# Design review: a minibinder for a KaiC-like domain-containing protein

The starting design is a 77-residue minibinder that lays two helices against a mostly helical face of its target, a KaiC-like domain-containing protein from Halobacteriales. All structures here are predicted, and the binding outcomes are computed from them rather than measured.

Target sequence: MTDPLASLDDASSILFLTPSLGDATNDTCIRLLDPTEPAATNVLFVTFTGSPRDRLEAWIDRAGGRPATAHVVTAGETAGRSDGDGPAPDSVERVGTPSDLTGISIRVSEVLSEWSDTDANSVVCFDSITALLQYVDVETAYEFLHVLTGRLYAFGAKGHFHLDPGAHPDMTVARIQTLFDAMVEADGDDLAVRRQ

Starting design: MREELREIAEAAQEAVRRKAEENPDLTSFDVMYMVHEAFARAAEEWKARGGRGDKRELVEKHARELLELVLEAKRAQ

The predicted pose of the binder on its target:
């Protein structure tokens, strides 16, 4: 039985094409974070919206245990803050404004640099490029994503970035796609995976 | 370790900001690239020295080298 995501084992940056709403994408999101060896995995959530606690809960449920470290960088005004009962990340940092892209990316680089000294795998969930585009134009987002995907590669980290293809012009999606090693799109219960 | 890396990152932002003020041809992409790369190179060197050495000096060295590379690349365009 061939796992369609196995072709991503050597990909550093993955574009995850998924609608902006709904928990239907949580299963694929967690699978892209490869929860098979939780004690050997450091997880970074970069979030503009959504709930990192819900994502972490889903990760723990699938993995059967907490990651070695779970860290959150929040970039939105409503950035996943909740009184919910879900598991707490090990640390949370908030960037002062979601349009401070250098601030967001340097926080990510700090985390990945620290984690590169460990034996653990470093995985990143960026949620979402669609939300980012509410704060900056496409050319600014493209430049930021270019730098950020380069950082994933340099640090030996693997990350996926959510983008709602229905929320943007096709040419915007096509341009952003050029930055990534692979793309994943859910098609009902099946996944479409393309390497570049 | 995180606090020391934060100090290096803050120094990188400051060092590159000063160079951007002196070099109006640098684009926002150049600045973002330089901040990240200055941080990465300085952090790696600082770690390679056993977590010792003047963080600001390491950052300034790498920021200066990167500025030269970026300006050279622009002249080639």
């Amino acid at each position: 039985m061939t796992d369609p995501l196995a072709s991503l084992d050597d990909a550093s940056s993955i574009l995850f094409l998924t609608p902006s709403l709904g928990d239907a994408t949580n299963d694929t999101c967690i699978r892209l974070l490869d929860p098979t060896e939780p004690a050997a995995t450091n997880v970074l959530f970069v979030t503009f919206t959504g709930s990192p606690r819900d994502r972490l809960e889903a990760w723990i449920d699938r993995a059967g245990g907490r990651p070695a470290t779970a860290h959150v960088v929040t970039a939105g005004e409503t950035a996943g803050r909740s009184d919910g009962d879900g598991p707490a990340p090990d640390s949370v940092e908030r960037v002062g404004t979601p349009s401070d892209l250098t601030g967001i990316s340097i926080r990510v680089s700090e985390v990945l640099s620290e984690w590169s000294d460990t034996d653990a795998n470093s995985v990143v969930c960026f949620d979402s490029i669609t939300a980012l585009l509410q704060y900056v134009d496409v050319e600014t987002a493209y430049e930021f994503l270019h730098v950020l995907t380069g950082r994933l590669y340099a640090f030996g980290a693997k990350g996926h970035f959510h983008l709602d293809p229905g929320a943007h012009p096709d040419m915007t999606v096509a341009r952003i796609q050029t930055l990534f090693d692979a793309m994943v799109e859910a098609d009902g219960d099946d996944l479409a995976v393309r390497r570049q | 370790m995180r606090e020391e890396l934060r100090e290096i990152a803050e120094a990188a932002q400051e060092a590159v900001r000063r160079k951007a003020e002196e070099n109006p041809d640098l684009t926002s992409f150049d600045v973002m690239y330089m901040v990240h790369e200055a941080f990465a190179r300085a952090a790696e060197e600082w770690k390679a020295r056993g977590g010792r050495g003047d963080k600001r000096e390491l950052v300034e060295k790498h920021a200066r080298e990167l500025l030269e590379l970026v300006l050279e690349a622009k002249r080639a365009q």

The binder's first helix runs along target residues I106 to E114, with its own R2 and R6 reaching nearby glutamates. Its second helix meets the same target helix and a neighbouring stretch, from E143 to R151. Each trial makes one substitution in the template, which is the best design so far and initially the starting design.

## Trial 1: R6K

Replacing R6 in the first helix with lysine is expected to hurt binding. The arginine forms salt bridges with target E93 and E110 and rests against E110 and R107, despite sharing the latter's positive charge. Lysine keeps both bridges and the nearby like charge but loses the packing. This suggests that arginine's broad, flat guanidinium group contributes something beyond charge. The template keeps R6.

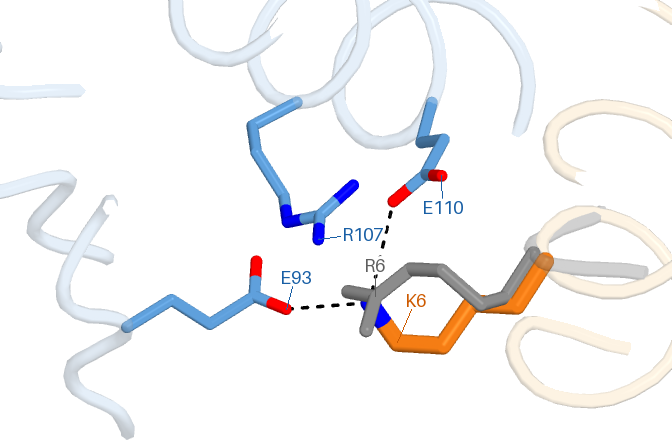
R6K, with the old side chain in gray, the new one in orange and target E93, R107 and E110 in blue. Each close-up shows one of several predicted models, with close polar atoms joined by dashes; the text counts only contacts that most of the models share.

## Trial 2: H36W

With H36W in the second helix, the design is predicted to bind far more weakly. The histidine hydrogen-bonds to target S105 and S109 while lying against I106, V147 and R151. The tryptophan variant cannot be placed reliably on the target. Its larger ring probably fits poorly between the two target helices and disrupts the bonds to the serines. The substitution is dropped.

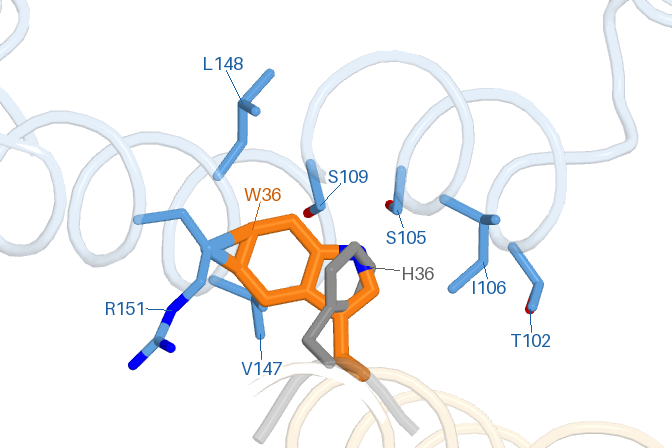
H36W among target T102, S105, I106, S109, V147, L148 and R151.

## Trial 3: E44L

E44L, further along the second helix, is predicted to impair binding severely. The glutamate has no consistent contact with the target, yet the leucine variant has no dependable binding position. The contacts do not explain this result, and E44 stays.

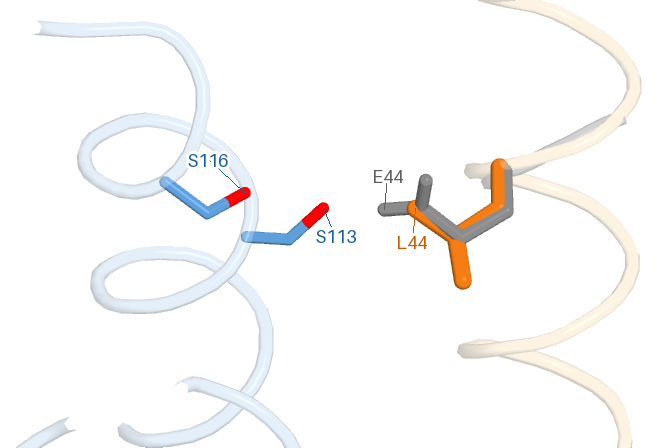
E44L near target S113 and S116, with the variant laid onto the template's pose.

## Trial 4: S28N

Changing S28 to asparagine, early in the second helix, leaves predicted binding about the same. The serine hydrogen-bonds to target E143, whereas asparagine only grazes it. That bond therefore seems to contribute little. With no gain, the template retains serine.

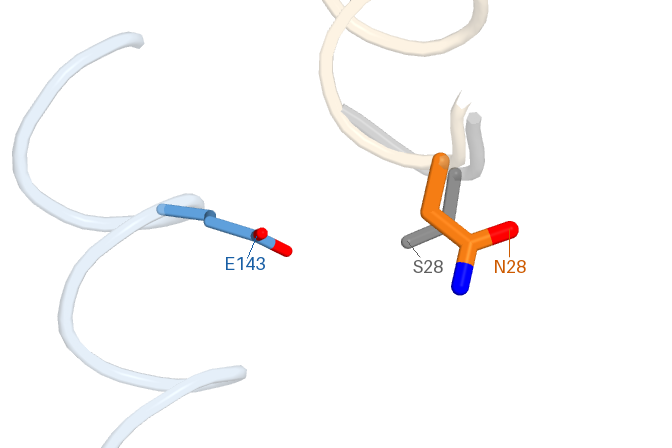
S28N beside target E143.

## Trial 5: L5R

In the first helix, L5R is expected to hurt binding greatly. The leucine lies against target S113 and E114, and with arginine the binder's placement becomes uncertain. Although the surrounding target surface is acidic, this position may need a compact nonpolar group to cover it more than it needs an opposite charge. L5 is kept.

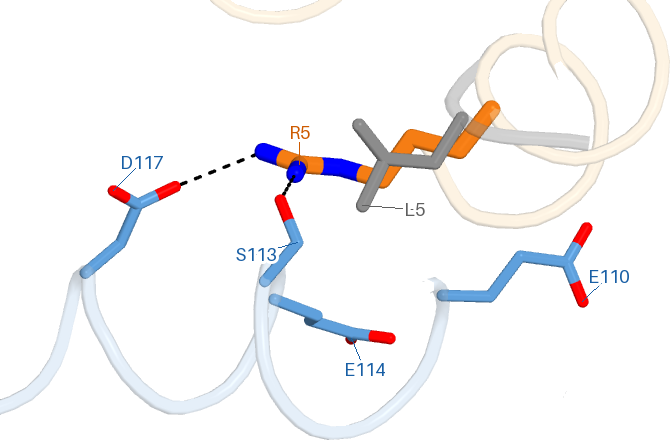
L5R with target E110, S113, E114 and D117.

## Trial 6: Q13N

The Q13N variant, with a shorter amide in the first helix, is predicted to bind much more weakly. Glutamine makes only glancing contact with target T102 and I106, and asparagine yields no trustworthy arrangement of the complex. Asparagine has less reach and is less favorable in helices, which may matter, but such light contacts do not account for so large a loss. The template is unchanged.

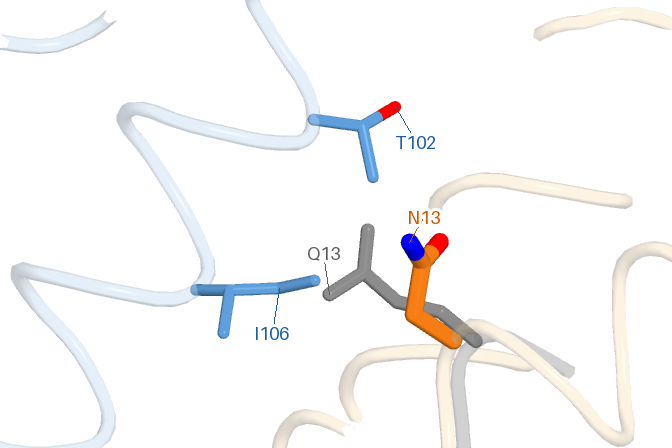
Q13N next to target T102 and I106.

## Trial 7: E37K

Reversing a charge in the second helix with E37K is predicted to impair binding sharply. The glutamate forms a salt bridge with target R151, while the lysine variant finds no clear seat on the target. The likely cause is that an attraction to R151 becomes a repulsion. E37 remains.

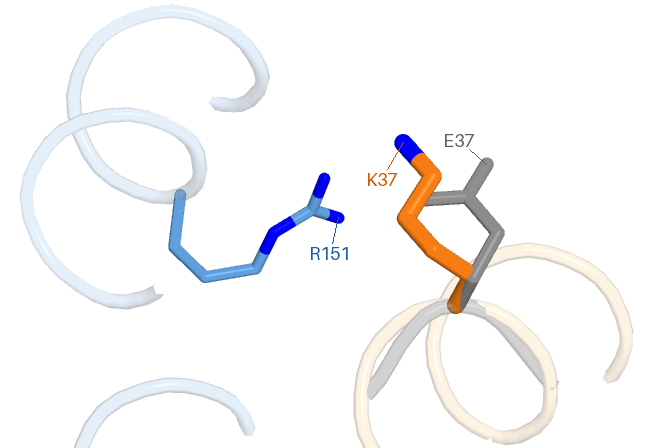
E37K and target R151, with the variant superimposed on the template's pose.

## Trial 8: R6Q

A neutral glutamine in the first helix, R6Q, is expected to hurt binding. The arginine's salt bridges to target E93 and E110 disappear, and the binder adopts a different pose in which Q6 touches target Q177. Taken with R6K, this suggests that the positive charge helps locate the binder and arginine's shape adds packing. R6 again stays in the template.

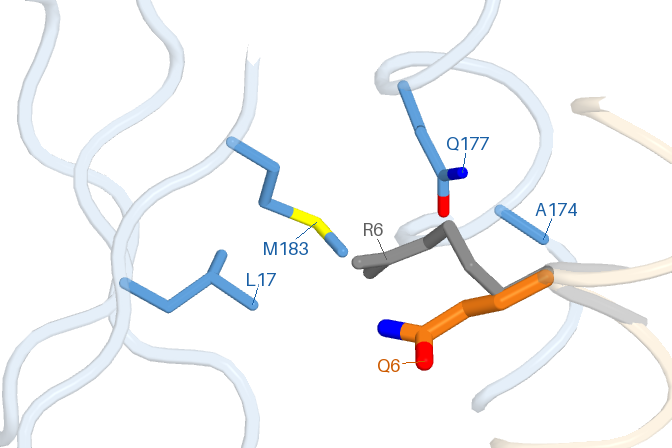
R6Q with target L17, A174, Q177 and M183, the old binder laid onto the new pose.

## Trial 9: H36D

With H36D in the second helix, the design is predicted to bind more tightly. Like histidine, aspartate hydrogen-bonds to target S105 and S109 and contacts V147. It gives up the packing against S105 and I106, but the contact with R151 becomes a salt bridge. A small carboxylate appears well matched to two hydroxyls and a positive charge, a reading that also fits the loss with bulky tryptophan. H36D enters the template.

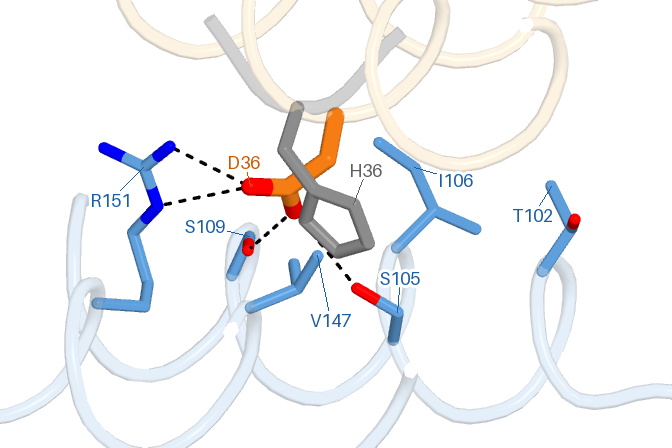
H36D among target T102, S105, I106, S109, V147 and R151.

## Trial 10: F39Y

Adding a hydroxyl to the second helix through F39Y is predicted to impair binding heavily. The phenylalanine sits against target I106, S109, E110 and S113, whereas the tyrosine variant has no well-defined docking position. There may be no room for the hydroxyl, or it may be buried without a hydrogen-bond partner. F39 is retained.

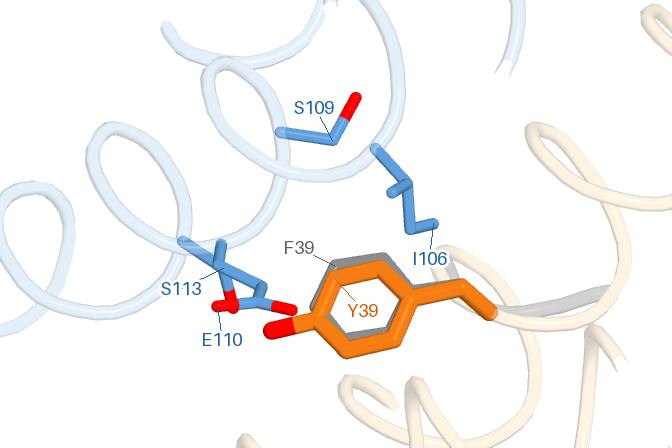
F39Y against target I106, S109, E110 and S113, with the variant overlaid on the template's pose.

## Trial 11: D36R

D36R, which replaces the recently acquired aspartate, is expected to hurt binding badly. D36 bonds to target S105 and S109 and pairs with R151. With arginine, the complex is no longer predicted with confidence. A long, positive side chain would plausibly crowd the site and repel R151, consistent with the preference for a small acid over histidine or tryptophan. The template keeps D36.

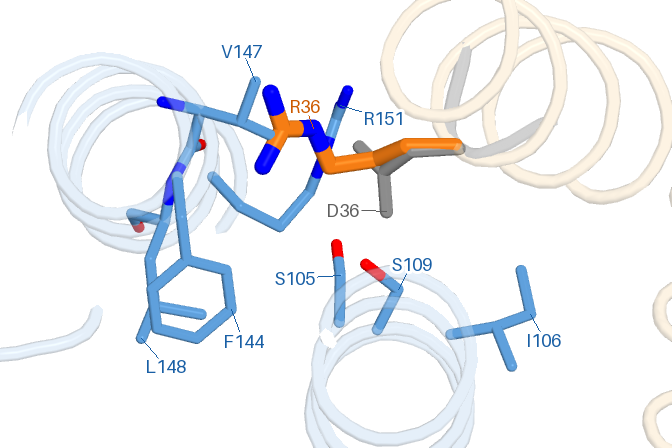
D36R laid onto the template's pose, with target S105, I106, S109, F144, V147, L148 and R151.

## Trial 12: A9Y

The design carrying A9Y in its first helix is predicted to bind far more weakly. Alanine's methyl group nestles against target I106 and E110, and the tyrosine variant cannot be positioned with any certainty. The helices probably approach too closely here to admit an aromatic ring. A9 stays.

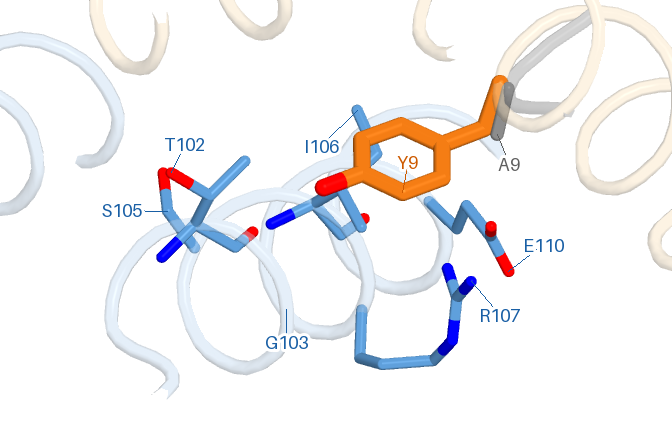
A9Y superimposed on the template's pose, with target T102, G103, S105, I106, R107 and E110.

## Trial 13: L5D

Putting an acid into the first helix with L5D is predicted to impair binding greatly. The leucine covers target S113 and E114, while aspartate leaves the binding mode unresolved. Repulsion from target E110 and E114 could contribute. Since arginine also fares poorly here, however, loss of leucine's nonpolar contact is the simpler inference. The substitution is discarded.

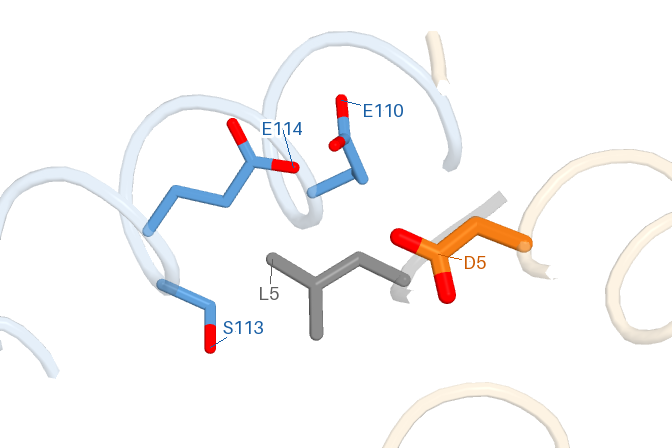
L5D near target E110, S113 and E114.

## Trial 14: V31I

V31I, which adds one carbon to a side chain in the second helix, is expected to help binding. Neither valine nor isoleucine makes a persistent target contact, so the contacts offer no explanation. Better packing within the binder is one possibility. V31I joins H36D in the template.

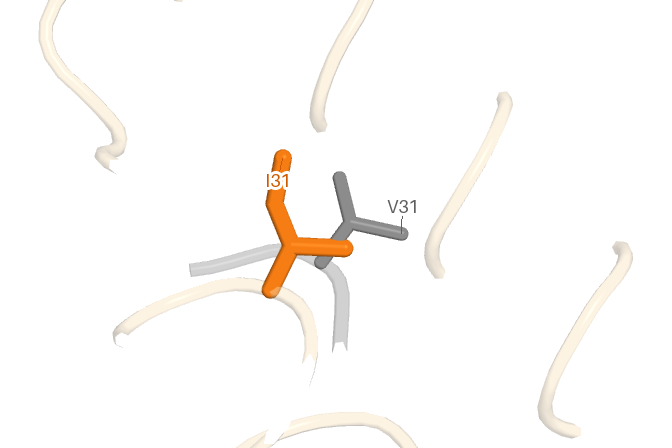
V31I, with no target residue close enough to be drawn.

## Trial 15: Q13R

Q13R in the first helix is predicted to improve binding. In the template, glutamine only brushes target T102, G103 and I106. Arginine lies against T102 and forms a salt bridge with D100 in a target loop. Its length and charge seem to recruit a partner that glutamine leaves unused, and a benefit from reach would also fit the loss with the shorter asparagine. Q13R is carried forward.

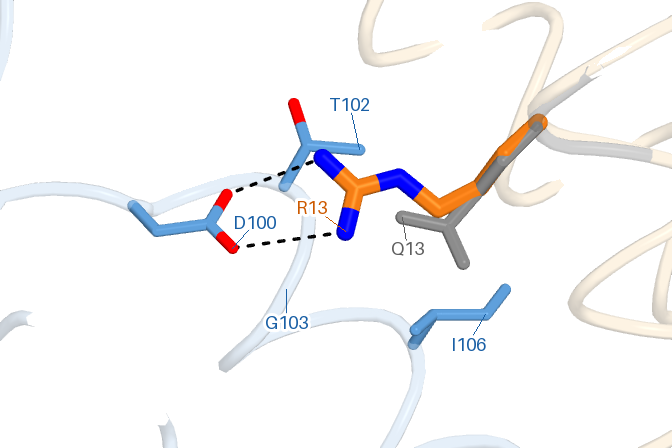
Q13R with target D100, T102, G103 and I106.

## The final design: Q13R+V31I+H36D

The best design overall is Q13R+V31I+H36D. It is predicted to bind far more tightly than the starting design, and its interface is modelled with confidence. In this complex, binder D36 keeps its hydrogen bond to target S109 and its salt bridge with R151, although the bond to S105 is no longer seen.

Final sequence: MREELREIAEAAREAVRRKAEENPDLTSFDIMYMVDEAFARAAEEWKARGGRGDKRELVEKHARELLELVLEAKRAQ

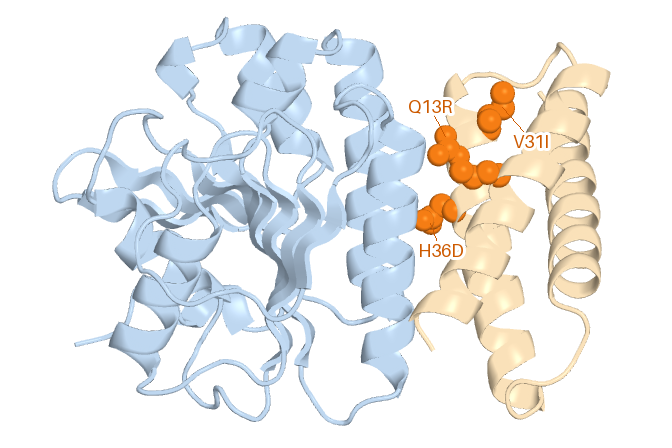
The whole final complex, with the target in pale blue, the binder in pale orange and the side chains of Q13R+V31I+H36D as orange spheres.

## What this target wants from a binder

The predictions favor charges matched to two regions of the target. On the binder's first helix, arginine is preferred at position 6, facing target E93 and E110, and at position 13, reaching D100. On the second helix, a small acid at 36 and glutamate at 37 share target R151.

Alongside these charges, the predictions favor closely fitting nonpolar side chains along target I106 to E114: leucine at binder position 5, alanine at 9 and phenylalanine at 39. Isoleucine is preferred to valine at 31, while serine and asparagine serve about equally at 28. Binder F29 and M32 cover the area around target V147, V35 meets target T102 and I106, and R2 and K47 add salt bridges, but no trial tests these positions.

The changes to avoid, because they are predicted to weaken binding, are bulky side chains at 9 or 36, positive charge at 36 or 37, either charge at 5, lysine or glutamine at 6, asparagine at 13 and a ring hydroxyl at 39. Leucine at 44 is also strongly disfavored, so a position without steady target contact should not be assumed free to change.